# Fitting a Minibinder to a DUF192 Domain

The surface before us belongs to a DUF192 domain-containing protein from Betaproteobacteria. Its loops present two neighbouring phenylalanines, a tryptophan and an arginine, bordered by short stretches of strand and a helix carrying another tryptophan. A three-helix minibinder of 65 residues covers this patch. Every structure and binding effect we discuss is computed, not measured.

Target sequence: MSGDHANWRQVLGLNVRLARHFWTRLVGLLGRSAIGHDEALLLMPCSNVHTFFMRFPIDVVFLSKDGQILAIHPAVRPWRASAARHAHACLEMASGRARLAGLMVGQCIPELAAAQLVRS

Starting binder: SEEEEEEEKLMRKMMAMLRKKQEKIRRSPDADSEEGKLTYRFMSQTLRAMENDGLDPKELAAALA

From the binder's first helix, Met14, Met17, Leu18 and Lys21 share the target's aromatic residues Trp23, Phe52, Phe53 and Trp79. From its second, Leu38, Thr39, Phe42 and Met43 cover the region around target Phe52 and Ala81. Binder Asp30 forms a salt bridge with target Arg80, while binder Leu55 and Leu60 lean on target Trp23. This is our initial working design.

## D30N+E35S+L38M+L64W

Problem: What would you expect D30N+E35S+L38M+L64W to do to binding, if anything?

Solution: Weaken it greatly, the prediction says. The candidate cannot be placed reliably on the target. Neutralizing loop residue Asp30 removes the charge that pairs with target Arg80, but any of the four mutations could be responsible.

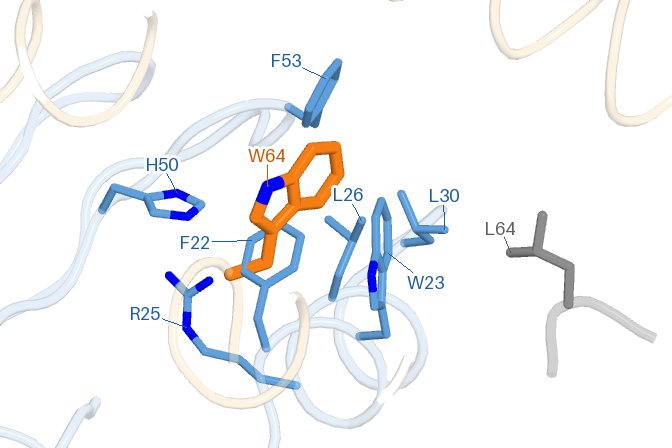
L64W, laid onto the earlier pose near target Trp23, Leu26 and Leu30, with the old side chain gray, the new one orange and target residues blue. Throughout, dashed lines are the polar contacts of just the one model drawn; the text counts only contacts that most of the models share.

## M14I

Problem: Does M14I make this a better binder?

Solution: No, it is predicted to be far worse. Met14 rests against target Trp23 and Phe53, and with isoleucine no dependable pose emerges. A side chain branched beside the backbone may fit poorly where flexible methionine adapts.

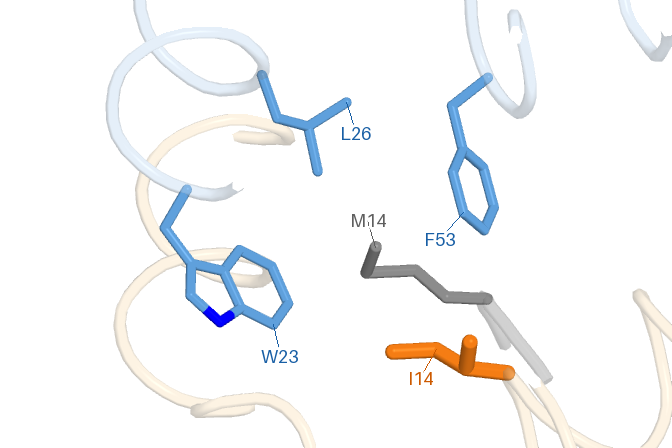
M14I beside target Trp23, Leu26 and Phe53.

## M14Y

Problem: What does M14Y do to binding?

Solution: It weakens predicted binding, though less than isoleucine does. The placement is again uncertain, so we can only suspect that a rigid ring crowds the target's aromatic residues.

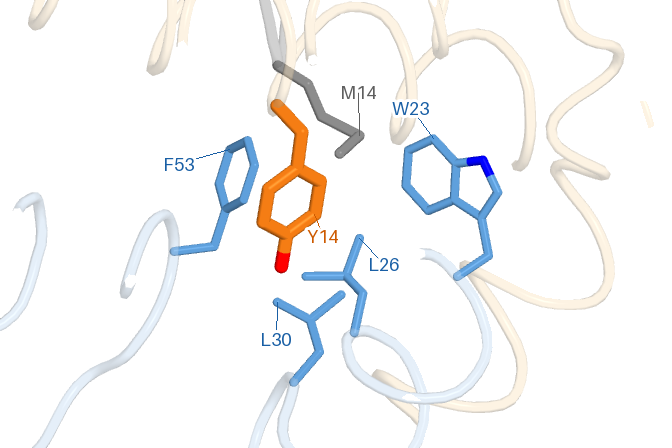
M14Y with target Trp23, Leu30 and Phe53.

## F42M

Problem: Could you say whether F42M is a favourable change?

Solution: Yes, it is computed to be favourable. Met42, in the second helix, keeps phenylalanine's contacts with target Asn48, Phe52 and Ala81 and adds target Val49 and His50. Its flexible chain plausibly follows the strand better than a flat ring. Although binder Met14 and Leu60 release target Trp23, this candidate becomes the working design.

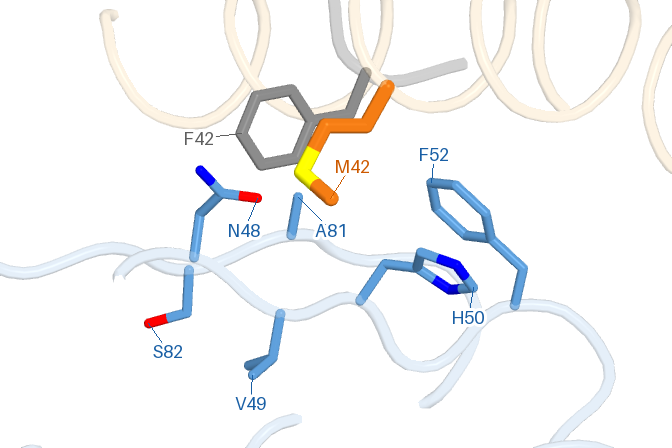
F42M among target Asn48, Val49, His50 and Phe52.

## M14V+K21S+A63Q

Problem: Should we expect M14V+K21S+A63Q to boost binding?

Solution: No, expect a steep decline. Beforehand, Met14 meets target Phe53, Lys21 lies along target Trp79, and Ala63 grazes target Val27 and Leu30. Afterwards there is no trustworthy pose. Valine branches as isoleucine does, which is suggestive, but its effect is not isolated.

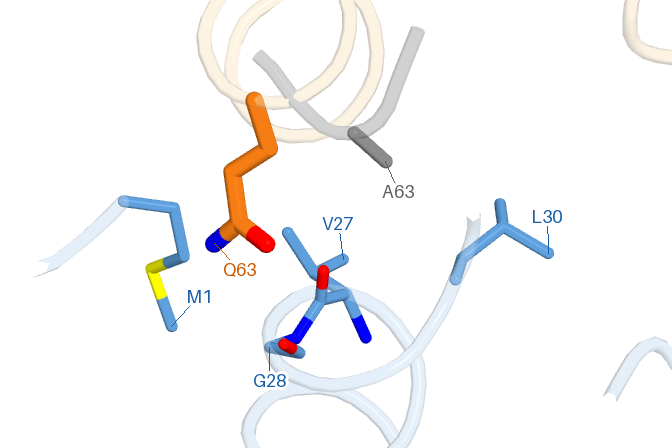
A63Q, laid onto the earlier pose near target Val27, Gly28 and Leu30.

## M14A+E35D+E59A

Problem: Suppose the working design acquires M14A+E35D+E59A. Which way does binding move?

Solution: Upward, by prediction. Ala14 still meets target Phe53, Asp35 gives up glutamate's salt bridge to target Arg80, and position 59 remains peripheral. The binder shifts: its Leu18 leaves target Phe53, but in the third helix Ala62 reaches target Leu30, Ala63 reaches target Phe53, and the Ala65 backbone hydrogen-bonds to target Arg55. Smaller side chains may together let that helix settle in. We carry all three forward.

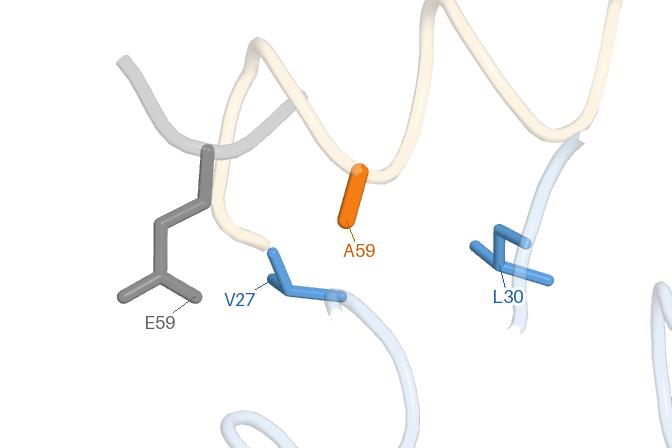
E59A near target Val27 and Leu30, with the old binder laid onto the new pose.

## G36N

Problem: What effect, if any, would you expect from G36N?

Solution: Essentially none is predicted. Gly36 only brushes target Arg80, whereas Asn36 hydrogen-bonds to it. Meanwhile, the arginine's salt bridge passes from binder Asp30 to Asp35, and target Phe53 trades binder Met17 for Leu18. Gains and losses seem to cancel, and the working design stands.

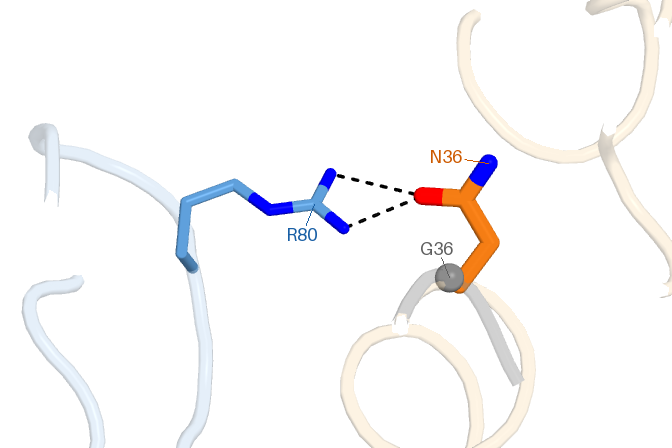
G36N beside target Arg80.

## K21I+M42Y+M43Y+T46S

Problem: Does K21I+M42Y+M43Y+T46S give us a better binder?

Solution: No, a much worse one in the model, with no credible placement. Binder Met42, Met43 and Thr46 all adjoin target Phe52, and Lys21 adjoins target Trp79. Two tyrosines might overfill this region, though the other mutations may contribute.

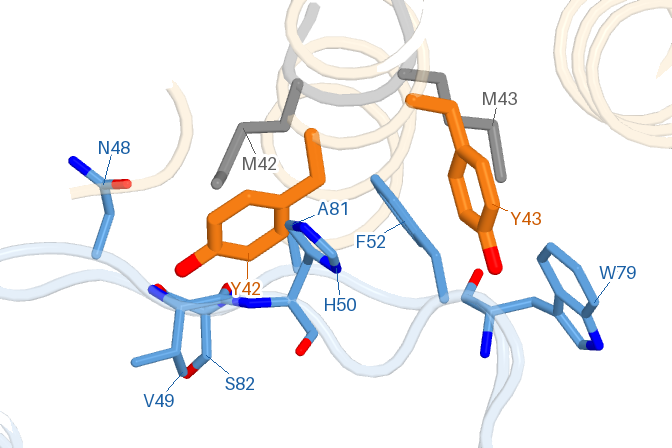
M42Y+M43Y, laid onto the earlier pose near target His50, Phe52 and Trp79.

## M50F

Problem: What does M50F do to binding?

Solution: It weakens computed binding. Met50, in the second helix, scarcely reaches target Phe53. Phe50 rests against that ring, and binder Leu64 joins it. These added contacts do not explain the decline.

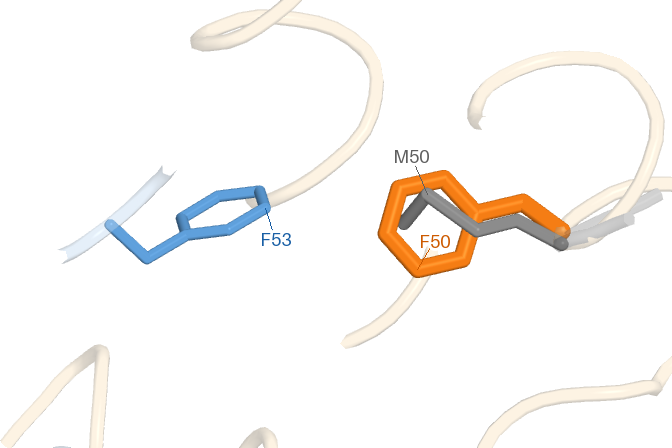
M50F beside target Phe53.

## K21E+G36N+D56P+A63M

Problem: Would you call K21E+G36N+D56P+A63M favourable?

Solution: Yes, the prediction is favourable. Glu21 stays against target Trp79, and Asn36 hydrogen-bonds to target Arg80. In the loop, Pro56 meets target Trp23, where aspartate only skimmed target Val27. Met63 keeps alanine's contacts with target Leu30 and Phe53 but loses its backbone bond to target Arg55.

Elsewhere, binder Ala62 gains a backbone-to-backbone hydrogen bond with target Gly31, and binder Leu18 regains target Phe53. Binder Asp30, Leu38 and Leu55 release target Arg80, Ala83 and Trp23, respectively. Better coverage of nonpolar surface may outweigh those losses, but no single mutation earns the credit. All four enter the working design.

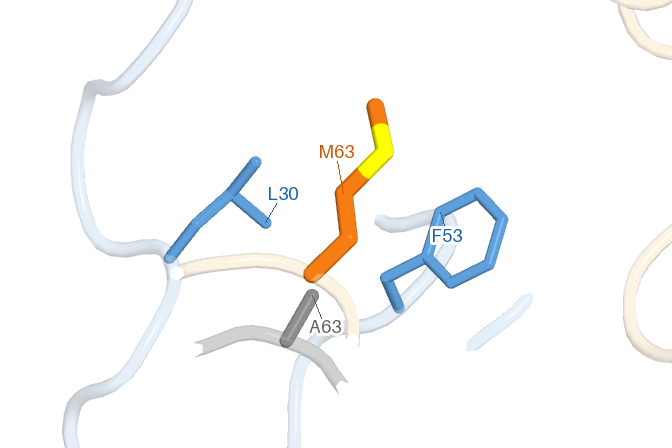
A63M with target Leu30 and Phe53.

## E21F+T39D+M43I+A62W

Problem: Should we expect a boost from E21F+T39D+M43I+A62W?

Solution: No, a large drop is predicted, and the pose is unresolved. Thr39 normally sits against target Phe52 and Arg80 and hydrogen-bonds to the backbone of target Ala81. Aspartate could bury a charge there, while Trp62 could crowd target Leu30 and Gly31. Neither cause is isolated.

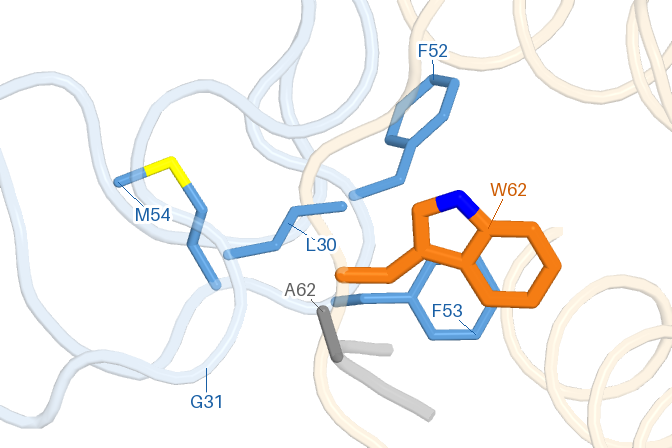
A62W, laid onto the earlier pose near target Leu30, Gly31 and Phe53.

## A14M+M17Y+A62N

Problem: If the working design takes on A14M+M17Y+A62N, where does binding go?

Solution: Sharply downward in the model, leaving no reliable pose. Binder Ala14 and Met17 both meet target Phe53, and binder Ala62 meets target Leu30. Methionine is tolerated at position 14 in the starting design, but enlarging all three may overcrowd the shifted interface.

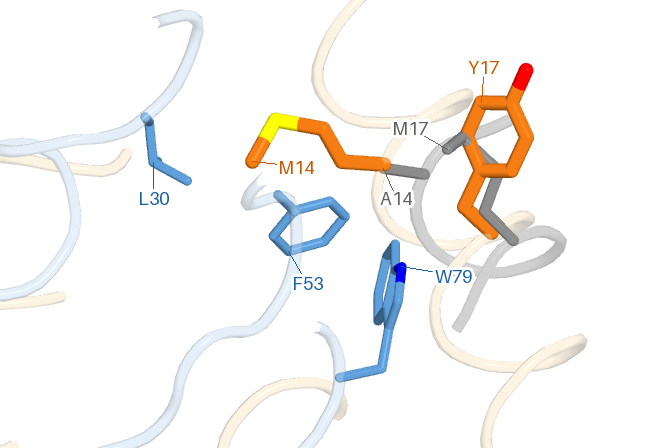
A14M+M17Y with target Leu30, Phe53 and Trp79.

## M42Q+A59D+A62L

Problem: How would you expect M42Q+A59D+A62L to affect binding, if at all?

Solution: The expected effect is weakening. Gln42 hydrogen-bonds to target Asn48 and keeps methionine's other neighbours, and Asp59 closes on target Val27. Leu62 retains the backbone bond to target Gly31 but loses target Leu30. Perhaps the new hydrogen bond cannot repay the cost of putting polar groups against nonpolar surface.

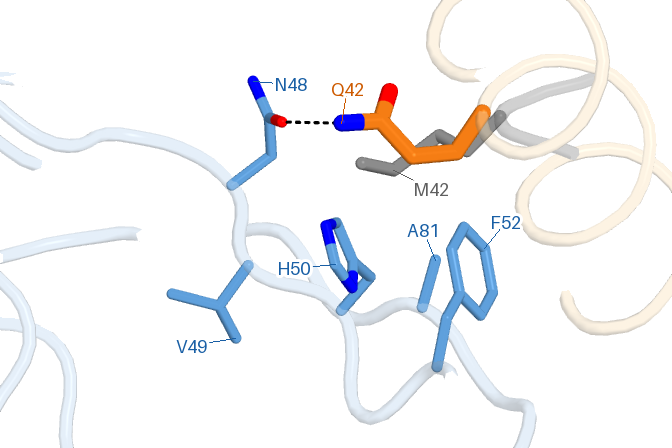
M42Q among target Asn48, His50, Phe52 and Ala81.

## M63W

Problem: Does M63W improve the binder?

Solution: No, it is modelled as far worse. Trp63 keeps target Phe53 but exchanges target Leu30 for His50. The binder shifts, and its Ala62 loses both target Leu30 and the bond to target Gly31. The bulky ring appears to pry the third helix from its seat.

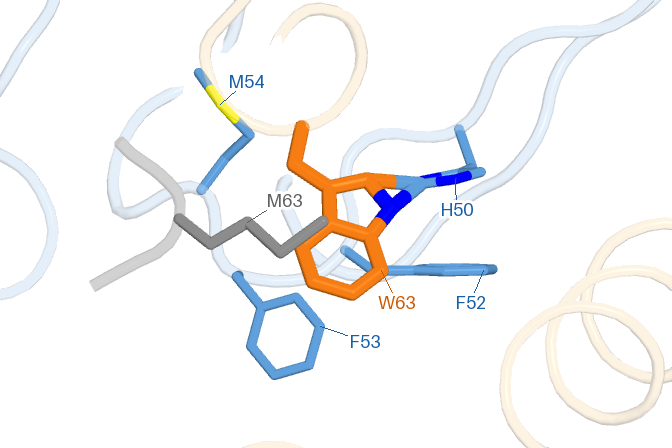
M63W near target His50 and Phe53, with the old binder laid onto the new pose.

## E21D+L38M+T39V+M43A

Problem: What does E21D+L38M+T39V+M43A do to binding?

Solution: It severely weakens predicted binding, and no convincing placement remains. Valine lacks the hydroxyl that Thr39 offers target Ala81, and alanine lacks Met43's reach toward target Phe52 and Trp79. Either loss could matter, as could the accompanying mutations.

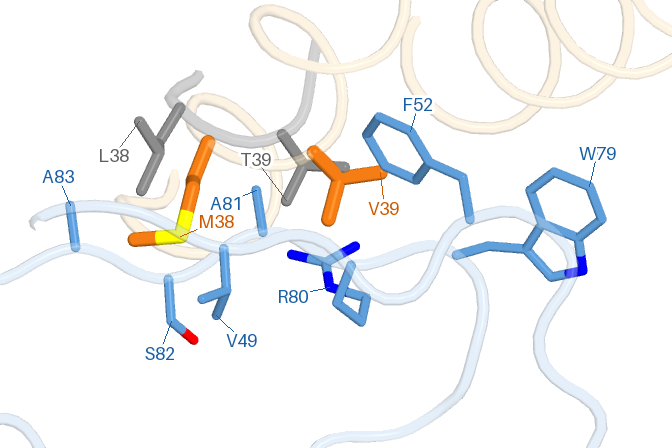
L38M+T39V, laid onto the earlier pose near target Phe52, Ala81 and Ser82.

## M43L

Problem: Can you tell me whether M43L is favourable?

Solution: It is predicted to be unfavourable. Met43 spans target Phe52 and Trp79, whereas leucine reaches only the phenylalanine. Binder Thr39 gains a hydrogen bond to target Arg80, apparently too little compensation. Reach seems to matter here as well as hydrophobicity.

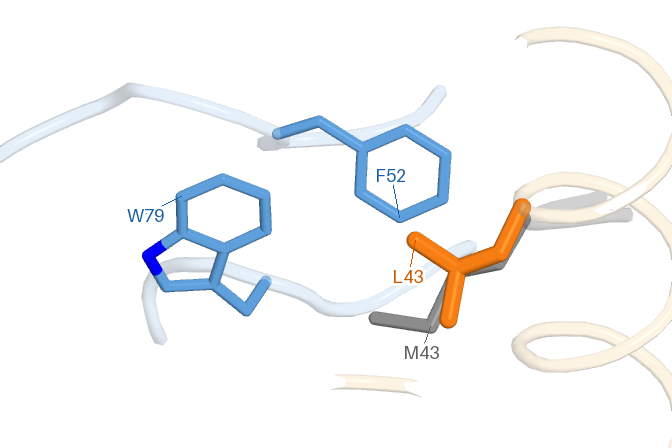
M43L with target Phe52 and Trp79.

## E21K+D35E+P56F+M63S

Problem: Should we expect E21K+D35E+P56F+M63S to strengthen binding?

Solution: No, expect a large decline. Lys21 keeps target Trp79, Glu35 restores a salt bridge to target Arg80, and the Ser63 backbone bonds to target Arg55. However, Phe56 hardly reaches target Trp23, and position 63 gives up target Leu30 and Phe53. Binder Met43, Thr46 and Ala62 also lose target Trp79, Phe52 and Leu30, respectively. Despite some new contacts elsewhere, the lost nonpolar packing probably dominates.

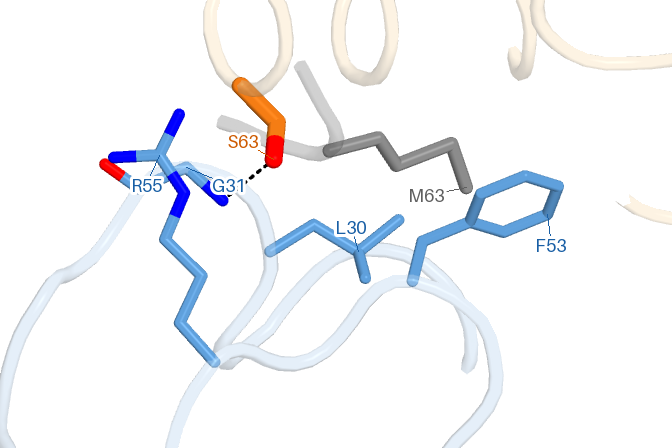
M63S near target Leu30, Phe53 and Arg55, with the old binder laid onto the new pose.

## A59D+A62V+M63I

Problem: Imagine adding A59D+A62V+M63I. In which direction does binding move?

Solution: Far downward, according to the prediction. The pose shifts, and none of these third-helix positions keeps a steady contact, forfeiting target Leu30, Gly31 and Phe53, although binder Leu55 regains target Trp23. Branched side chains at 62 and 63 may prevent the helix's close approach.

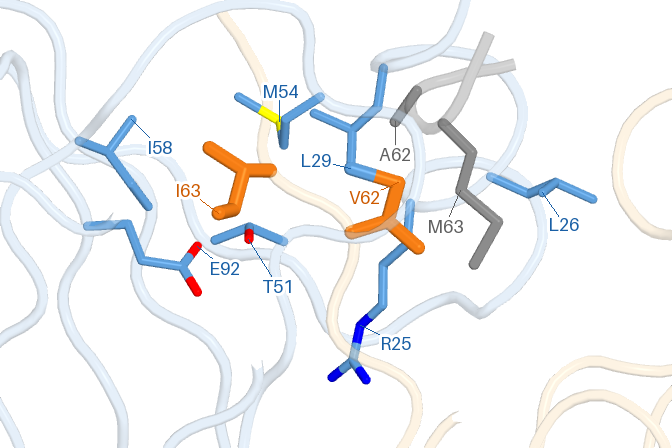
A62V+M63I near target Leu26, Leu29 and Met54, with the old binder laid onto the new pose.

## What this target wants from a binder

The best design overall carries M14A+K21E+E35D+G36N+F42M+D56P+E59A+A63M. It is predicted to bind far better than the start, with a confidently modelled interface.

Final binder: SEEEEEEEKLMRKAMAMLRKEQEKIRRSPDADSEDNKLTYRMMSQTLRAMENDGLPPKALAAMLA

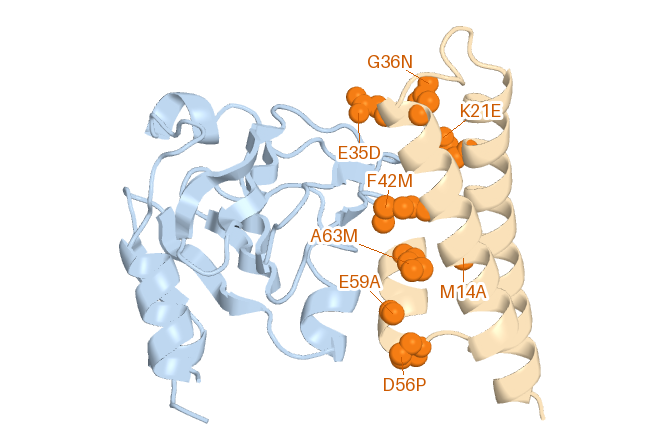
The whole final complex, with the target pale blue, the binder pale orange and side chains that differ from the start as orange spheres.

The predictions favour flexible, nonpolar side chains around target Phe52, Phe53 and Trp79. Single mutations make the clearest case: methionine is preferred over phenylalanine at binder position 42, over leucine at 43 and over tryptophan at 63. Binder Met17, Leu18 and Thr46 complete that cover, with a long side chain at 21 alongside target Trp79.

On the less certain evidence of combined mutations, they favour alanine at binder positions 14 and 62, proline at 56 against target Trp23, and threonine at 39. This arrangement preserves hydrogen bonds to the target backbone at Gly31 and Ala81.

They disfavour isoleucine or tyrosine at 14, phenylalanine at 50, and combinations that enlarge 62 or replace methionine at 42, 43 or 63. An extra hydrogen bond to target Arg80 brings no predicted gain by itself, so judge each new contact together with whatever it displaces.